The target is the phosphocarrier protein HPr from Halanaerobiaceae.

Target sequence: MKHLQQQVVEIRNKTGIHARSASTLVQKANSFYSEISLVYEGKEADAKSILAVMSLGIDYGREVVVKAEGEDEEFAIKTLTEFINDLEDGE

Starting nanobody, numbered sequentially along the chain: QVQLQESGGGLVQAGGSLRLSCAVSGISMWKLDMYWYRQAPGKQRELVAIITKYNKQIYADSAKGRFTISRDNTKNTVYLQMDNLKPEDTAVYYCNAALGARDYWGQGTQVTVSS

All structures and binding outcomes described here were predicted by computation, not measured.

The first step, Tyr59→Phe + Asp103→Glu, came out ahead of the starting nanobody in the prediction and became the reference. The start had no reliable placement on HPr. Now Glu103 in CDR3 hydrogen-bonded to target Gln27 and formed a salt bridge with target Lys28, while Phe59 in CDR2 grazed target Phe75. Glutamate's longer reach may have helped, but neither substitution was tested alone.

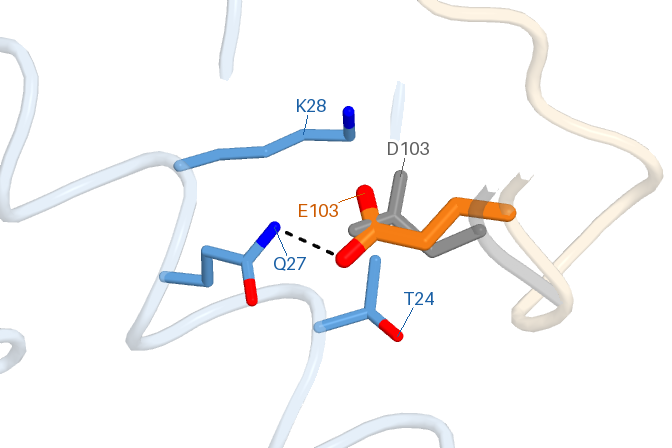
Asp103→Glu beside target Thr24, Gln27 and Lys28, with the old side chain gray, the new one orange and target residues blue. Only one of the repeated predictions is pictured each time, with dashes for its possible hydrogen bonds; the text goes by what most predictions agree on, which may be fewer bonds.

Phe59→Tyr + Gly100→Ser + Glu103→Gln was predicted to destabilize the complex greatly. No dependable pose remained. Neutral glutamine could not keep the salt bridge to target Lys28, and serine added bulk where Gly100 had skimmed target Phe83, Asp86 and Leu87; either may have contributed.

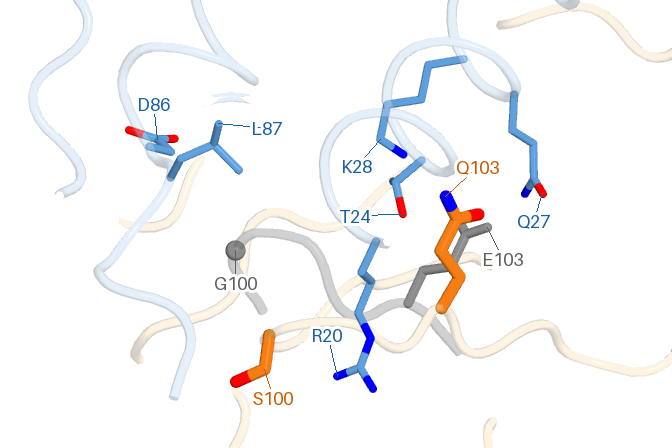
Glu103→Gln and Gly100→Ser, laid onto the reference pose, with target Arg20, Thr24, Gln27, Lys28, Asp86 and Leu87.

With Lys56→Leu + Ile58→Leu + Phe59→Leu, the nanobody was expected to be a much weaker binder. In the reference's CDR2, Lys56 paired with target Glu82, and Ile58 rested against target Phe75 and Lys78. Removing the charge while reshaping that packing may explain why the variant had no clear placement.

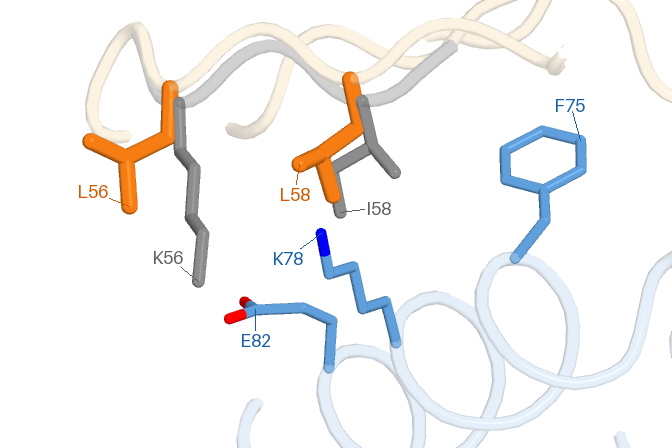
Ile58→Leu and Lys56→Leu, laid onto the reference pose, with target Phe75, Lys78 and Glu82.

Ile58→Val + Asn96→Phe + Arg102→Lys fell far behind in the prediction, with no settled pose. Valine shortened a packing side chain, and phenylalanine put a bulky ring where Asn96 had brushed target Lys28. Lysine retained the positive charge that had lain close to target Arg20.

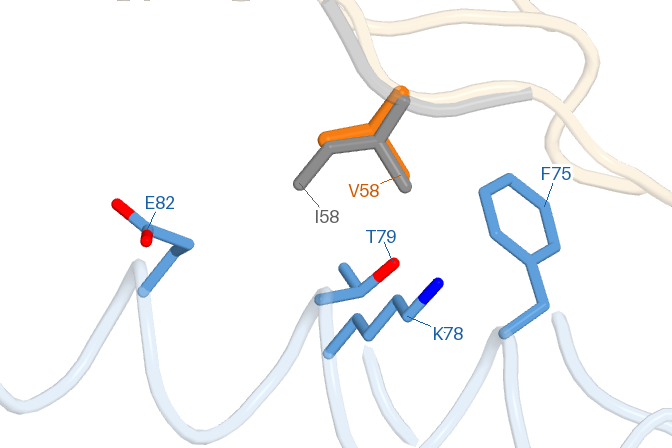
Ile58→Val, laid onto the reference pose, with target Phe75, Lys78, Thr79 and Glu82.

The single substitution Tyr35→Phe was predicted to destabilize the complex severely. Tyr35 in CDR1 had leaned on target Lys28, and removing just its hydroxyl left the pose uncertain. This suggests that the polar tip mattered, although the contacts did not show why.

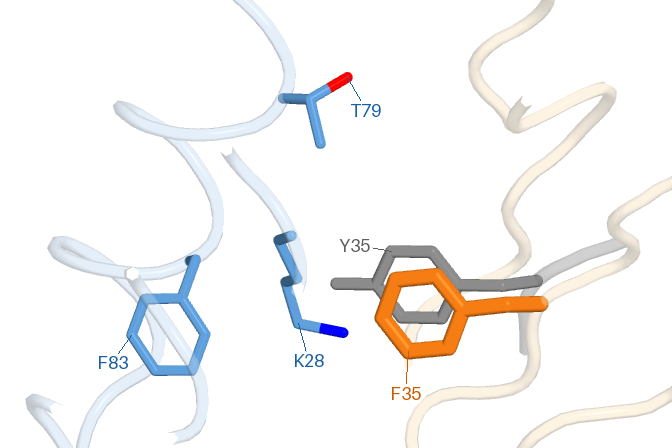
Tyr35→Phe with target Lys28, Thr79 and Phe83.

Gly100→Leu + Ala101→Val came out far behind in the prediction. In CDR3, Ala101 had nestled against target Arg20 and Ser21, its backbone hydrogen-bonded to target Thr24. Enlarging it together with its neighbour may have crowded the loop, and no reliable placement emerged.

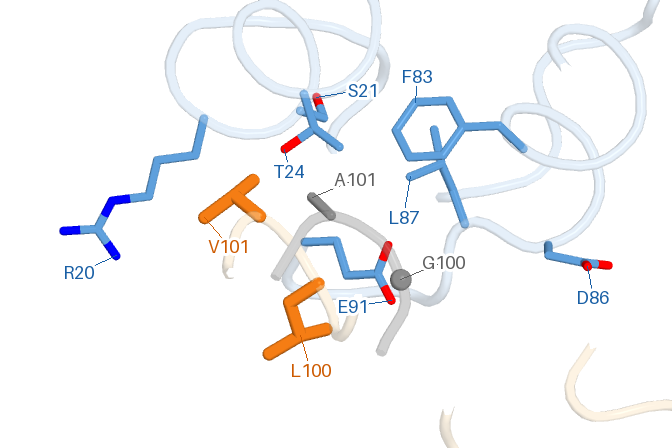
Ala101→Val and Gly100→Leu with target Arg20, Ser21, Thr24, Phe83, Asp86, Leu87 and Glu91.

Ile58→Arg was expected to give a much stronger binder and became the reference. Arginine kept isoleucine's packing against target Phe75 and Lys78 and added a salt bridge to target Glu82. Its hydrocarbon stem and charged tip apparently suited this mixed patch of helix. Elsewhere, binder Ile50 gained contact with target Phe75, and binder Lys53 switched from target Glu88 to Asp86. The gain came even though binder Leu47 lost its packing on target Thr79, and Glu103 its salt bridge to target Lys28.

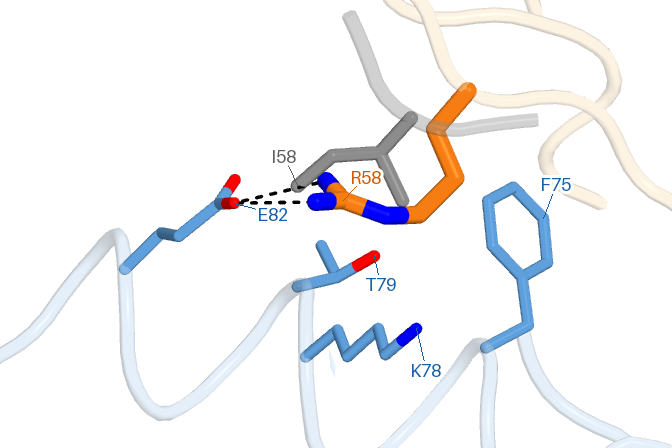
Ile58→Arg with target Phe75, Lys78, Thr79 and Glu82.

Thr52→Leu + Gln57→Leu + Gly100→Ser landed far behind this reference in the prediction, without a dependable pose. Binder Thr52 had only brushed target Glu82, Gln57 had no lasting partner, and Gly100 made glancing contacts. These light interactions did not explain so large a loss.

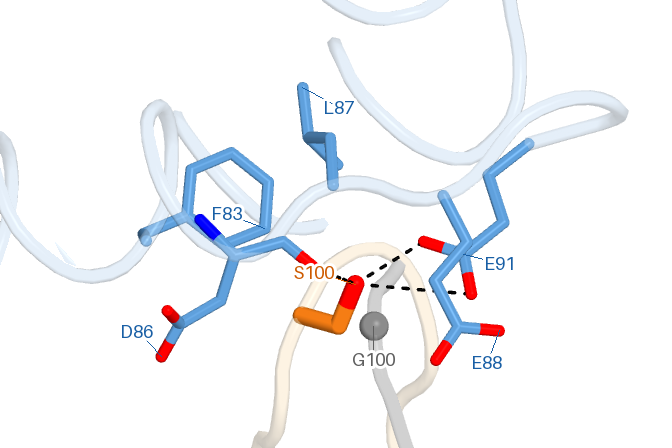
Gly100→Ser with target Phe83, Asp86, Leu87, Glu88 and Glu91.

A much weaker binder was expected from Ile50→Asp + Glu103→Arg. Aspartate put a charge where Ile50 had packed against target Phe75 and Thr79. Arginine reversed a charge lying lightly against target Thr24 and Gln27, on a helix that also carries Lys28. Either could account for the unresolved pose.

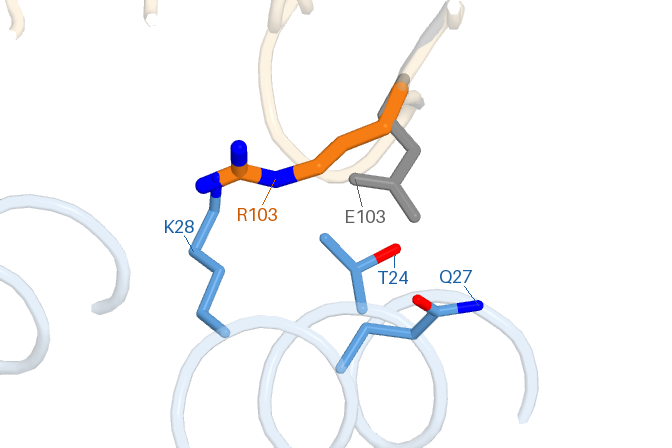
Glu103→Arg, laid onto the reference pose, with target Thr24, Gln27 and Lys28.

Asp33→Pro + Arg58→Ile + Ala101→Val was predicted to destabilize the complex greatly. Proline removed a negative charge near target Asp86, but isoleucine gave up the salt bridge to target Glu82. Binder residue 101 left target Arg20, Ser21, Thr24 and Glu91 for a backbone hydrogen bond to target Gln27, suggesting that CDR3 had shifted.

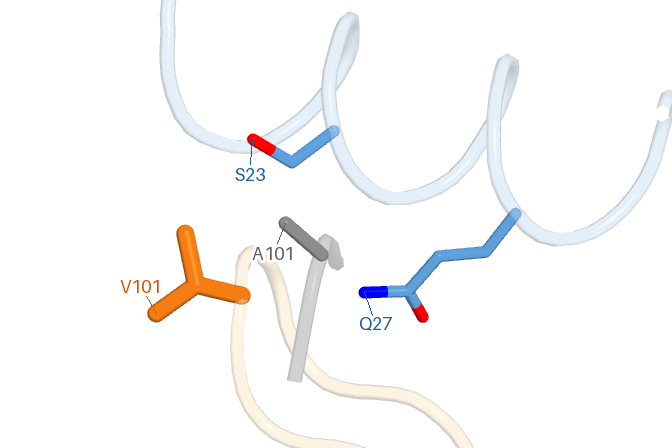
Ala101→Val, with the old binder laid onto the new pose, beside target Ser23 and Gln27.

Gly100→Ser alone came out far behind in the prediction, with no clear placement. Glycine had merely skimmed target Phe83, Asp86, Leu87 and Glu91. In this version of the loop, its small size or backbone freedom may have mattered more than its contacts.

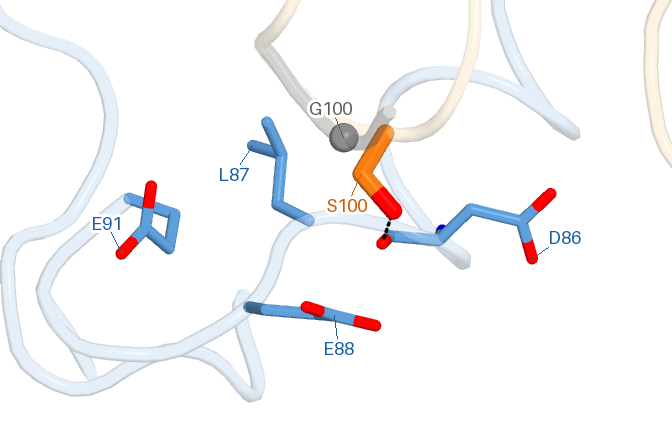
Gly100→Ser with target Asp86, Leu87, Glu88 and Glu91.

Ala98→Val + Leu99→Arg + Gly100→Ser was predicted to stabilize the complex, and all three were carried into the reference. The old residues had made only light contacts. Now Val98 packed against target Lys28 and Phe83, and Arg99 formed a salt bridge with target Glu88. Ser100 hydrogen-bonded to that glutamate's backbone and lay against both it and target Glu91. Serine's effect thus seemed to depend on its neighbours, which may have seated the loop against HPr's acidic tail.

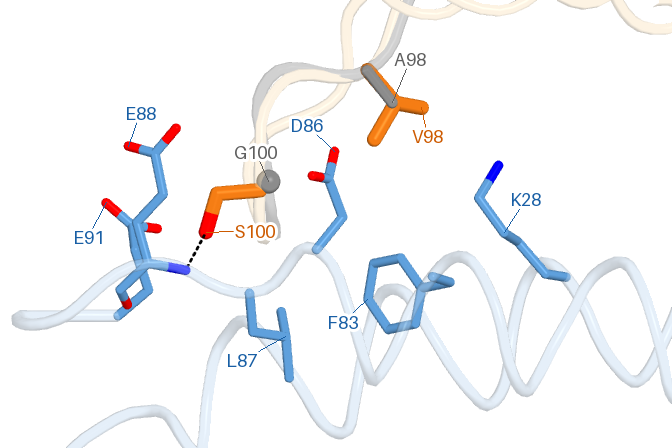
Gly100→Ser and Ala98→Val with target Lys28, Phe83, Asp86, Leu87, Glu88 and Glu91.

The next step, Tyr35→Phe + Arg58→Gly + Phe59→Val, was expected to yield a much weaker binder. Phe35 still rested on target Lys28, and Val59 still grazed target Phe75. Glycine, however, lost the salt bridge to target Glu82 and most of arginine's packing, plausibly adding to the cost seen earlier for Phe35.

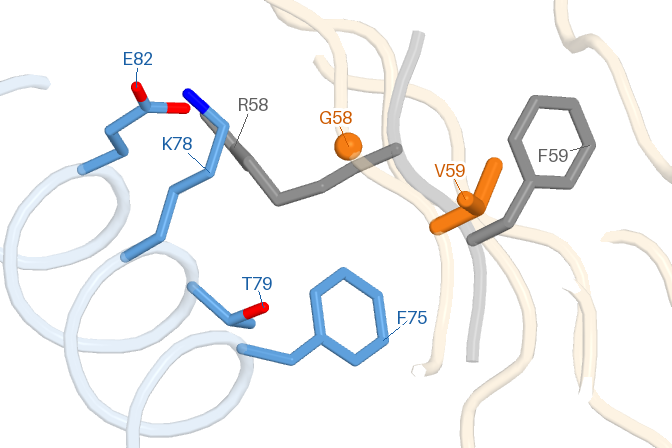
Arg58→Gly and Phe59→Val with target Phe75, Lys78, Thr79 and Glu82.

Lys56→Arg came out about level in the prediction and was not kept. Binder Lys56 by then had no steady partner, whereas arginine formed a salt bridge with target Glu82. This perhaps added little because binder Arg58 already engaged the same carboxylate.

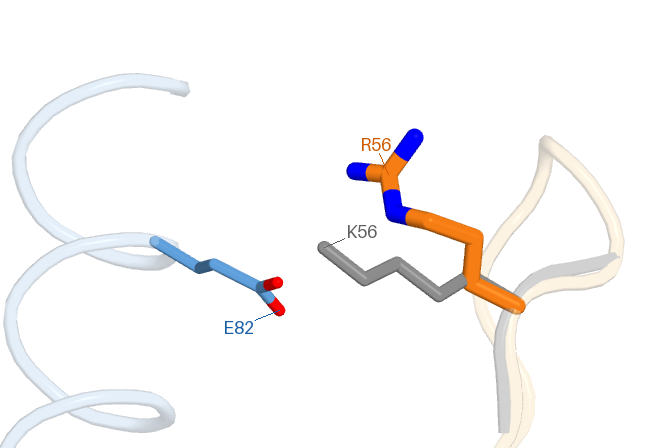
Lys56→Arg with target Glu82.

With Phe59→Trp + Arg99→Lys + Arg102→Asn, a weaker binder was expected. The larger ring still only brushed target Phe75, and Lys99 did not keep the salt bridge to target Glu88. Asn102 replaced a like-charge approach to target Arg20 with a hydrogen bond but surrendered the salt bridge to target Glu91, on which binder Ser100 and Ala101 also stopped packing. Loosening the hold on the tail probably outweighed the relief.

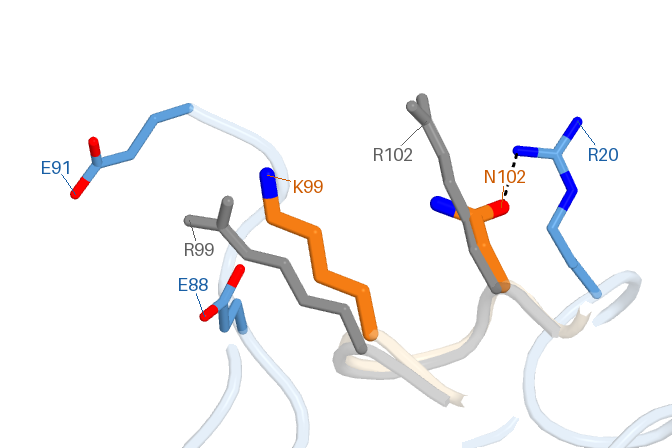
Arg102→Asn and Arg99→Lys with target Arg20, Glu88 and Glu91.

Tyr35→Gly + Arg58→Val + Phe59→Leu was predicted to destabilize the complex severely. It removed both the ring against target Lys28 and the charge paired with target Glu82, likely reasons why no reliable pose remained.

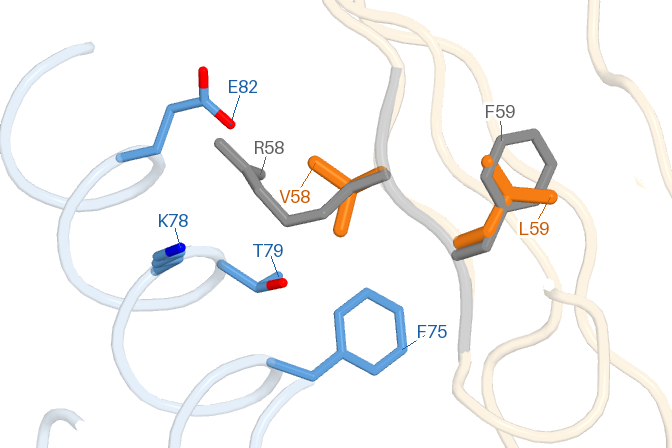
Arg58→Val and Phe59→Leu, laid onto the reference pose, with target Phe75, Lys78, Thr79 and Glu82.

Tyr35→His + Phe59→Gly fell far behind in the prediction, its placement uncertain. Histidine's smaller ring may have fitted target Lys28 poorly, while glycine removed a light contact with target Phe75 and may have loosened CDR2.

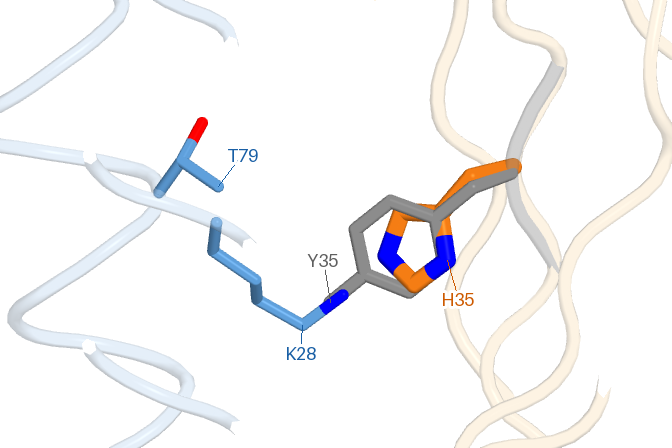
Tyr35→His, laid onto the reference pose, with target Lys28 and Thr79.

Asp33→Ser + Ala101→Gly + Arg102→Gly was expected to make a much weaker binder. Like charges near target Asp86 and Arg20 disappeared, and Gly101 kept the backbone hydrogen bond to target Thr24. But the glycines shed packing on target Arg20, Ser21 and Glu91, along with the salt bridge to Glu91, which probably cost more than was gained.

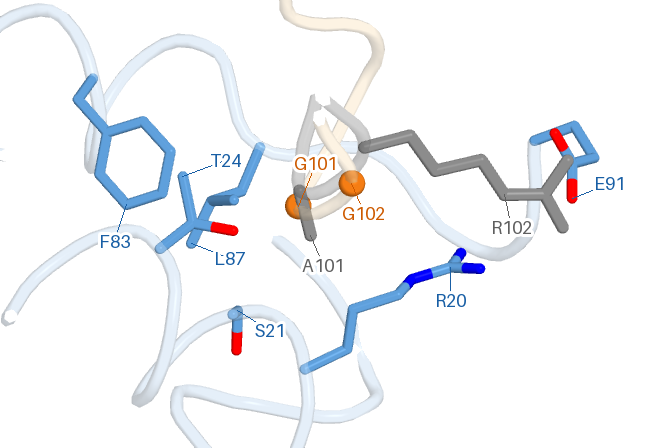
Ala101→Gly and Arg102→Gly with target Arg20, Ser21, Thr24, Phe83, Leu87 and Glu91.

The best design overall carried Ile58→Arg + Tyr59→Phe + Ala98→Val + Leu99→Arg + Gly100→Ser + Asp103→Glu. It had a well-defined modelled interface and was expected to be a much stronger binder than the start.

Final sequence: QVQLQESGGGLVQAGGSLRLSCAVSGISMWKLDMYWYRQAPGKQRELVAIITKYNKQRFADSAKGRFTISRDNTKNTVYLQMDNLKPEDTAVYYCNAVRSAREYWGQGTQVTVSS

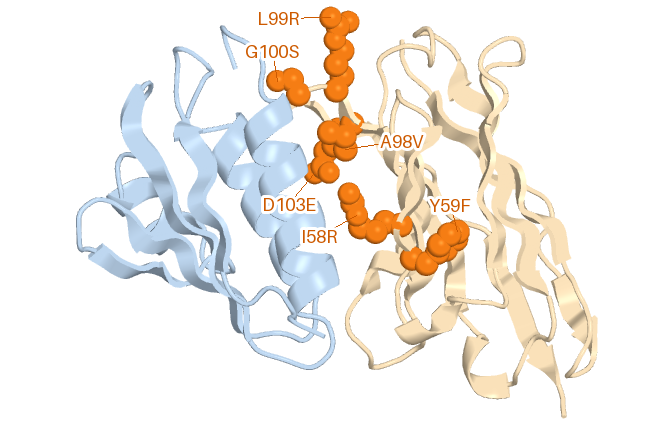
The whole final complex, with the target pale blue, the binder pale orange and side chains that differ from the start as orange spheres.

The predictions favored a binder that packed against HPr's helices and offered positive charges to its acidic C-terminal stretch. The clearest case was binder Arg58, which lay along target Phe75 and Lys78 while reaching Glu82. Binder Lys53, Arg99 and Arg102 paired with target Asp86, Glu88 and Glu91, respectively. Around target Lys28, the favored binder had tyrosine at 35, a hydrogen-bonding asparagine at 96 and a compact hydrophobic valine at 98. It also kept hydrophobic Ile50 on target Phe75 and Thr79, small Ala101 against target Arg20 and Ser21, and Glu103 hydrogen-bonded to target Gln27. Framework residues Tyr37, Gln44, Glu46, Leu47, Ala60 and Trp105 made further contacts but were never varied.

The predictions disfavored variants that replaced binder Tyr35, shortened Arg58, put a charge at 50 or changed the size of Ala101, though most of that evidence came from combined substitutions. They did not reward another partner for target Glu82, or variants that relieved like charges while giving up packing and salt bridges. Serine at binder position 100 was favored only in the company of Val98 and Arg99.